Student: The target is a DUF4364 family protein from Clostridium: MFEIKDNNDVDFTQRPNPIPYNYRLSYKVSQICLILKLSVARGGVSMTKIQMLASALLSDKEAERLVDLTNGFSWNYLVRYDPTVIRALKYGLFDGLIIQQDNEKYRLSDKGKEFVRKIQNDKTLMIREKEFLNTYSQKLTENVINMLMVQWRYDDVNNK

The starting binder is this nanobody: EVQLVESGGGLVQPGGSLRLSCTTSTSSFTPIFEGWYRQAPGKQRELVASIIDGRWPSYADSMKGRFTISRDNARNTVFLEMNNLTTEDTAVYYCNARLQTSSGRVLQYWGQGTQVTVSS

Folding the sequences together gives this model.
């Protein structure tokens, strides 16, 4: 179970100063939920896909790396495992926004869908994230991700 | 063995149009990526247009609105429709495919290239 109070590393009792920490976590949770809504495919969304899209949302440079991959301009893509994504995902699971399926992939709960609908309806919220994900979340297919995983495990000499 | 065969190149006047074709000779393999590249003399090969999983086209910025990539799944053929051509489009055009085998490996193939020449 994900617990915010665990080990006091996350001081949930900082009620006089909740805005800096709560805002950052809430913002990341919102990003993850948007990713799940806009990346939905049969069978859910993989952890690898969540990490790749979350990384692309960090900066224009990271976004450009993902765009180059999905357009075929570059196949030198390194998936970064970001602990902040994991923490936000665990929080979303605990709060009932996110469901992990039997195949270990993720989707939004009904509560999560309603949460994202409010974000999508507010034209002032997360504009850049919405625009990027609407364009590129579907182009980052599980087949492309699997291709990357195979290439990292084996260099295929038959390509020569 | 898989081979990619391009066709449809040739000589065309500025403002003209061409349709390039790339047919996979035989394959039960799953296409992950299919793309058209071009290489002008003395220049590096560059991606022009691509299609992911036979569904999701993308274009280099300079080609948007002029070029269209599409796929005929029944014939294992990828097309590049090129319109409003200029002399800057003169190059050898290559098709490229990344195909997934039944074992999960991804293999890359290149065609031999087809010359496109735009001149008045």
């Amino acid at each position: 179970m994900f617990e915010i109070k665990d080990n006091n590393d996350v001081d949930f009792t900082q009620r006089p100063n909740p805005i800096p920490y709560n805002y950052r976590l809430s913002y990341k949770v919102s990003q993850i939920c948007l990713i799940l809504k806009l990346s939905v495919a049969r069978g859910g969304v993989s952890m690898t896909k969540i990490q790749m899209l979350a990384s692309a949302l960090l900066s224009d440079k990271e976004a450009e790396r993902l765009v180059d991959l999905t357009n075929g301009f570059s196949w030198n893509y390194l998936v970064r495992y970001d602990p902040t994504v994991i923490r936000a995902l665990k929080y979303g699971l605990f709060d009932g926004l996110i469901i992990q399926q039997d195949n270990e992939k993720y989707r939004l709960s009904d509560k999560g869908k309603e949460f994202v609908r409010k974000i999508q309806n507010d034209k002032t919220l997360m504009i850049r994230e919405k625009e990027f994900l609407n364009t590129y979340s579907q182009k980052l297919t599980e087949n492309v991700i699997n291709m990357l995983m195979v290439q990292w495990r084996y260099d295929d000499v038959n390509n020569k | 063995e898989v081979q990619l065969v391009e066709s449809g190149g040739g000589l065309v006047q500025p403002g003209g149009s061409l349709r390039l074709s790339c047919t996979t000779s035989t394959s039960s393999f799953t296409p992950i990526f299919e793309g058209w590249y071009r290489q002008a003399p003395g220049k590096q090969r560059e991606l022009v247009a691509s299609i992911i999983d036979g569904r999701w086209p993308s274009y280099a910025d300079s080609m948007k609105g002029r070029f269209t990539i599409s796929r005929d799944n029944a014939r294992n053929t990828v097309f590049l429709e090129m319109n409003n051509l200029t002399t800057e489009d003169t190059a050898v055009y290559y098709c490229n495919a990344r195909l997934q085998t039944s074992s999960g490996r991804v293999l890359q193939y290149w065609g031999q290239g087809t010359q496109v020449t735009v001149s008045s």

Numbering each chain sequentially, without an antibody scheme, how does the binder sit?

Tutor: In CDR1, I32 rests against the target's N143, V144 and M147, and F33 against G72 and W75. In CDR2, S50 and S58 hydrogen-bond to the target's N71, and D53 to T141 and N143. R98 in CDR3 lies against the target's W75 and M147, while framework residues meet its stretch from N71 to F73. All structures and binding changes here are computed, not measured.

Student: Does S50Y in the binder weaken or strengthen its grip?

Tutor: It is predicted to weaken it. Serine hydrogen-bonds to the backbone of the target's N71, and the mutant cannot be placed reliably. A tyrosine ring may need more room than this close approach allows.

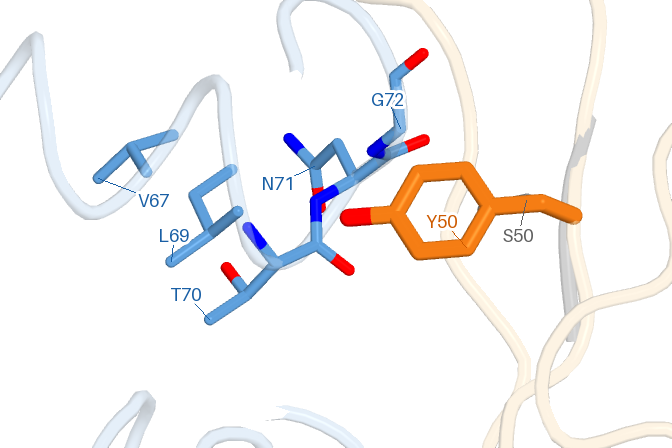
S50Y overlaid on the earlier pose near target T70, N71 and G72, with the old side chain gray, the new one orange and target residues blue. Here and below, any dashes link polar atoms that lie close in one sampled model; the text follows the consensus of the predictions, so the two can differ.

Student: Is binding preserved with I32V and D53E together?

Tutor: Preserved and improved, by prediction, so this becomes the working design. The smaller V32 still touches the target's N143, V144 and M147, and the longer E53 keeps the hydrogen bonds to T141 and N143. Unchanged partners leave the gain unexplained, and neither substitution can take sole credit.

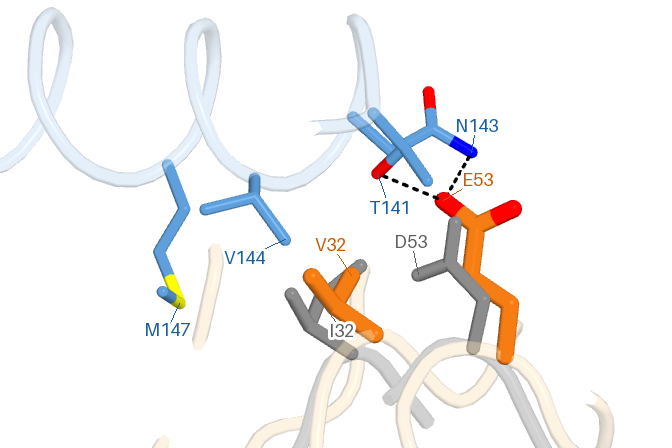
I32V and D53E beside target T141, N143, V144 and M147.

Student: How does E53Y stack up against the working design?

Tutor: Far behind in predicted binding, with no dependable pose. Glutamate's carboxylate accepts hydrogen bonds from the target's T141 and N143, which a bulky, uncharged ring probably cannot reproduce.

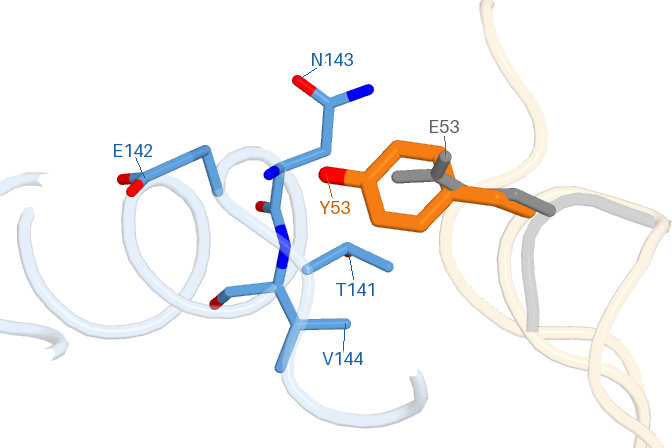
E53Y overlaid on the earlier pose near target T141, N143 and V144.

Student: Does combining S50K with I52V reduce binding?

Tutor: Yes, the predicted loss is large, and the placement becomes uncertain. Lysine replaces the small hydroxyl bonded to the target's N71 backbone, while valine shortens a side chain touching T70 and V144. Either could be responsible.

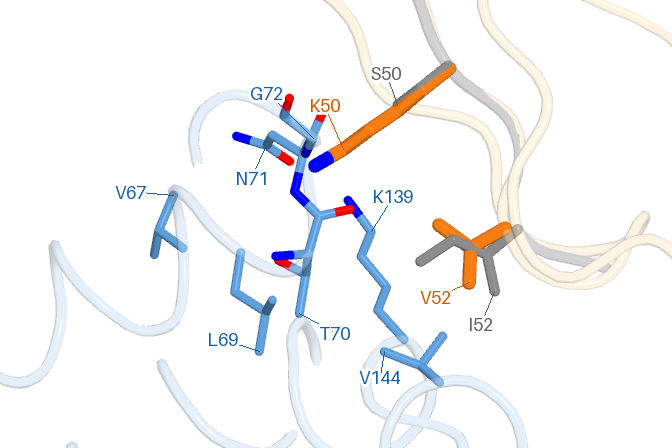
S50K and I52V overlaid on the earlier pose near target T70, N71 and V144.

Student: Does S50L loosen or tighten the grip?

Tutor: It is expected to loosen it, and no trustworthy pose emerges. Leucine cannot make serine's hydrogen bond to the target's N71. Like tyrosine and lysine, it is also larger, suggesting that space is tight.

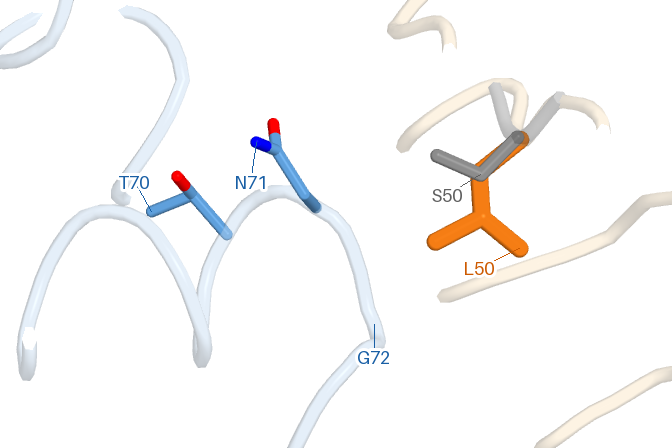
S50L overlaid on the earlier pose near target T70, N71 and G72.

Student: Is binding preserved in the mutant carrying V32F and V106T?

Tutor: No, predicted binding falls sharply, without a reliable structure. Both valines touch the target's M147, and V32 also meets N143 and V144. Phenylalanine may crowd that helix, or threonine's hydroxyl may suit methionine poorly.

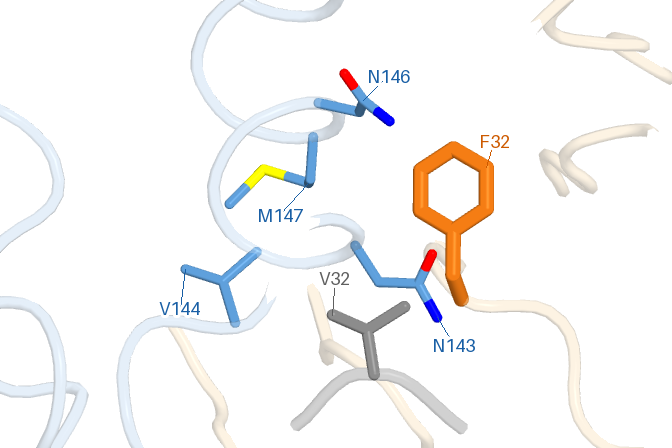
V32F beside target N143, V144 and M147.

Student: How does R98L compare with the working design?

Tutor: It is predicted to fall far behind, with its position unresolved. Arginine lies along the target's W75 and M147. Leucine is hydrophobic like both partners, but its shape may not cover the same surface.

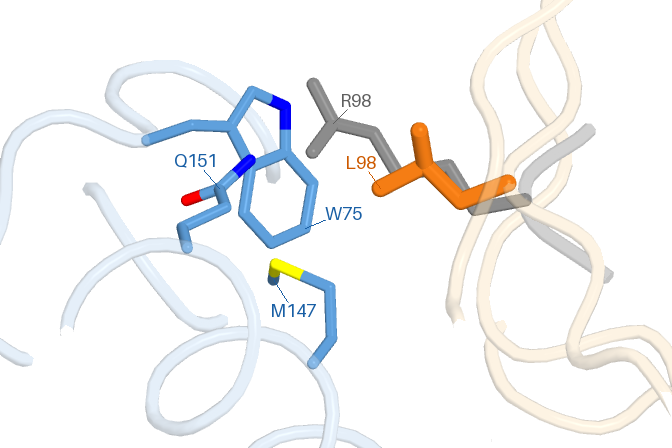
R98L beside target W75 and M147.

Student: Does F33N reduce binding?

Tutor: Yes, greatly in the prediction, which gives no firm pose. Phenylalanine reaches the target's G72 and W75, and a short, polar asparagine probably leaves that space underfilled.

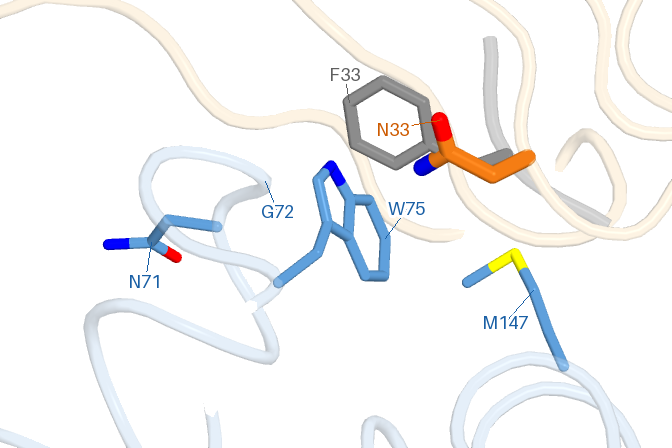
F33N beside target G72, W75 and M147.

Student: Does S58V weaken or strengthen the hold?

Tutor: The predicted hold is much weaker, and the docking is uncertain. Serine hydrogen-bonds to the target's N71 and K139. Valine removes the hydroxyl and adds branched bulk, probably a poor match for those polar partners.

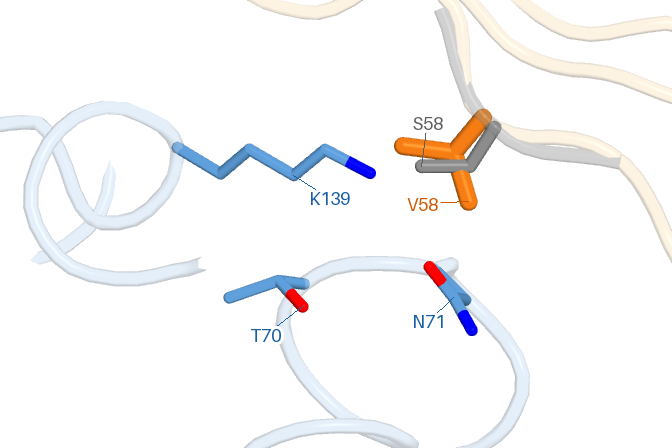
S58V overlaid on the earlier pose near target N71 and K139.

Student: Is binding preserved with I52L?

Tutor: Preserved and greatly improved, by prediction, making this the working design. Isoleucine touches the target's T70 and V144, whereas leucine touches K139 and V144, and the pose shifts.

The binder gains contacts from F33 to M147 and from E53 to V144, plus a hydrogen bond from Q100 to N143. It loses F33's contact with W75, E53's with N143, and S58's bond to K139. Moving the branch one carbon outward seems to let the whole interface settle differently.

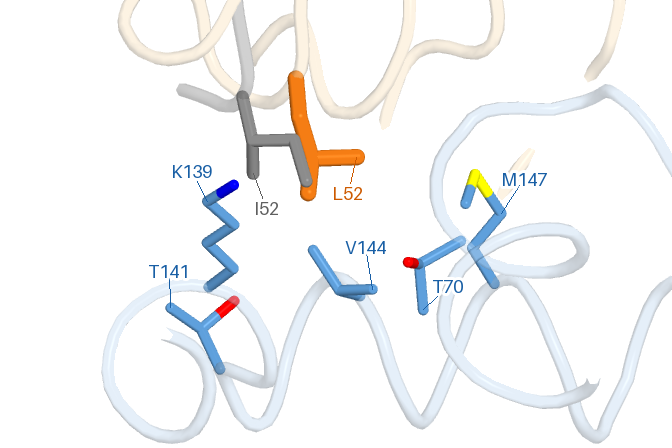
I52L beside target T70, K139 and V144.

Student: Where does E53D with S58A stand against that design?

Tutor: Far behind in computed binding. D53 keeps the hydrogen bond to the target's T141 but loses glutamate's snug fit against T141 and V144. A58 still touches N71 but cannot hydrogen-bond to it. The binder's F33 also trades N71 for W75. Both shortened side chains give something up, so the blame cannot be assigned.

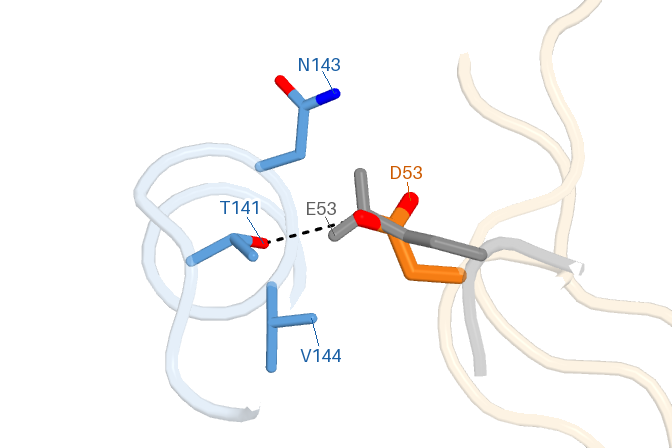
E53D beside target T141, N143 and V144.

Student: Does pairing L52S with Q100D reduce binding?

Tutor: Yes, a large drop is predicted, with no credible pose. Serine lacks leucine's hydrophobic bulk against the target's K139 and V144. Aspartate is charged and shorter than the glutamine bonded to N143. Either or both could matter.

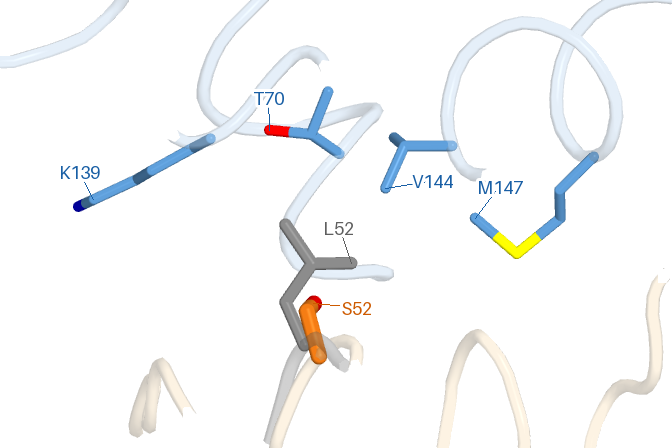
L52S overlaid on the earlier pose near target K139 and V144.

Student: Do F33R and R98I together weaken or strengthen the grip?

Tutor: They strengthen it greatly in the prediction, and both enter the working design. F33 touches the target's N71, G72 and M147. R33 keeps N71 and M147 and adds hydrogen bonds to the backbone of L69 and T70, as suits a long donor reaching for carbonyls. I98 keeps arginine's contacts with W75 and M147 and adds W152.

Elsewhere, the binder's Y37 gains a bond to the G72 backbone, R45 meets K160, and Q100 bonds to N146 while G104 stops doing so. The credit belongs to the pair.

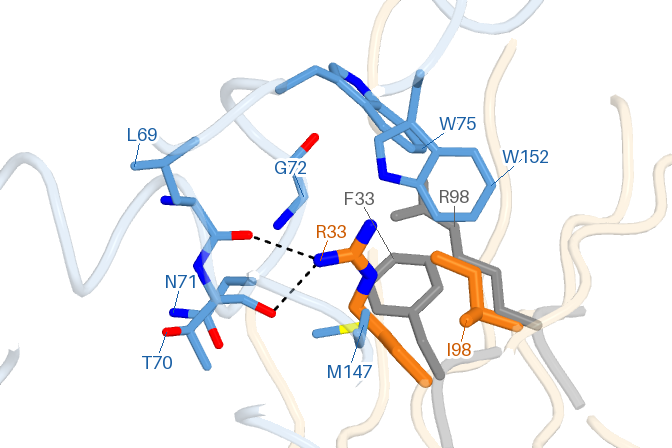
F33R and R98I beside target L69, T70, W75, M147 and W152.

Student: Is binding preserved with T30A and L52A?

Tutor: No, it is predicted to be much reduced, and the arrangement is uncertain. T30 only grazes the target's N143, whereas L52 now nestles against T70, K139 and V144. Losing leucine's bulk is the likelier cause, though the two are not separated.

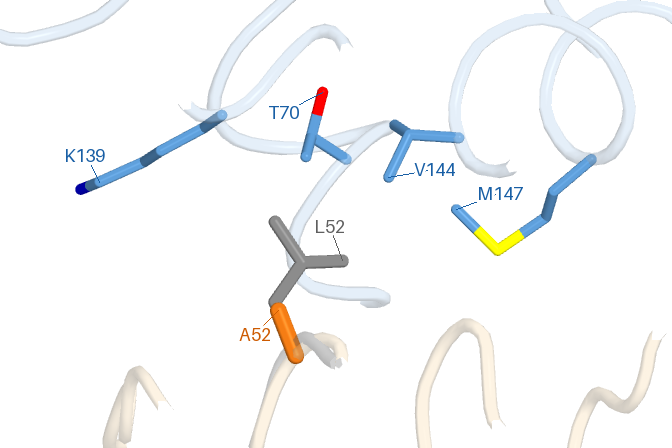
L52A overlaid on the earlier pose near target T70, K139 and V144.

Student: How does Q100L stack up against the working design?

Tutor: Behind it in predicted binding. Glutamine hydrogen-bonds to the target's N143 and N146, while leucine merely touches N143. The binder's I98 also loses W75 and W152, and R45 loses K160, so those amide bonds may steady the wider interface.

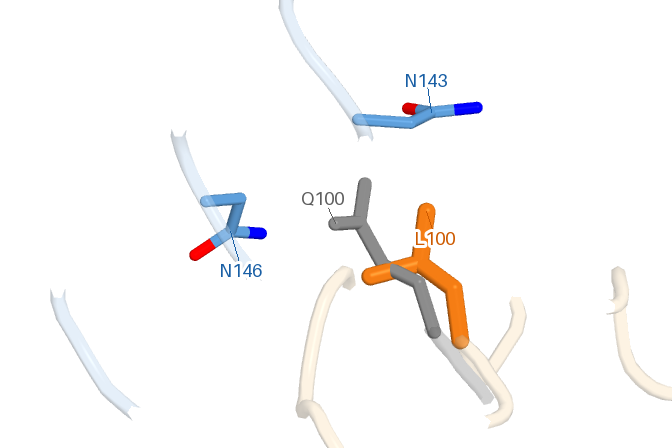
Q100L beside target N143 and N146.

Student: Does I98L reduce binding?

Tutor: Yes, the computed loss is large. Isoleucine touches the target's W75, M147 and W152, but leucine keeps only M147. The pose shifts, costing the binder's R45 its contact with K160, V106 its contact with W152, and Q100 its bond to N146. As with R98L, shape appears to matter beyond hydrophobicity.

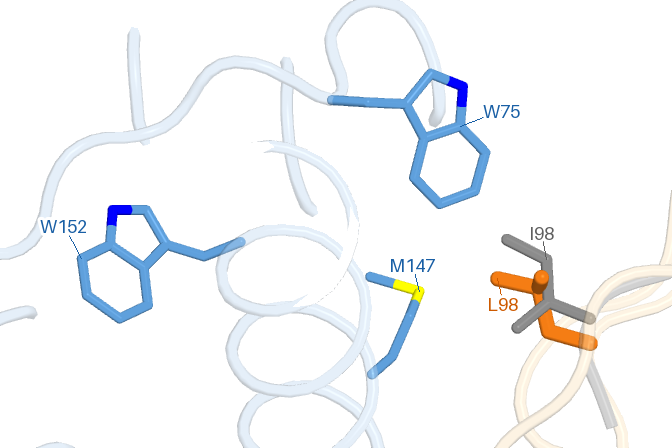
I98L beside target W75, M147 and W152.

Student: Which design is best overall?

Tutor: The one carrying I32V, F33R, I52L, D53E and R98I. Its modelled interface is confident, and its predicted binding is far better than the starting design's.

Its sequence is: EVQLVESGGGLVQPGGSLRLSCTTSTSSFTPVREGWYRQAPGKQRELVASILEGRWPSYADSMKGRFTISRDNARNTVFLEMNNLTTEDTAVYYCNAILQTSSGRVLQYWGQGTQVTVSS

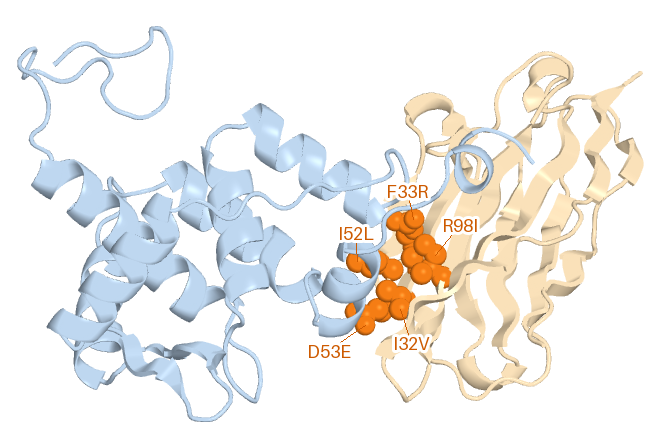
The final complex, with the target pale blue, the binder pale orange and side chains that differ from the start as orange spheres.

Student: What does this target want from a binder?

Tutor: The predictions favor well-fitted hydrophobic side chains at the binder's positions 32, 52, 98 and 106. Valines at 32 and 106 flank the target's M147, L52 covers V144, and I98 reaches W75, M147 and W152.

They also favor polar partners around these. The binder's R33 and S50 bond to the target's backbone from L69 to N71, S58 to N71, E53 to T141, and Q100 to N143 and N146.

They argue against enlarging position 50, putting a short polar residue at 33 or tyrosine at 53, and removing the hydrogen-bonding groups at 58 or 100. Shrinking 52 also looks unfavorable, though it appears only in paired substitutions. Even isomers are not interchangeable: the predictions prefer leucine at 52 but isoleucine at 98.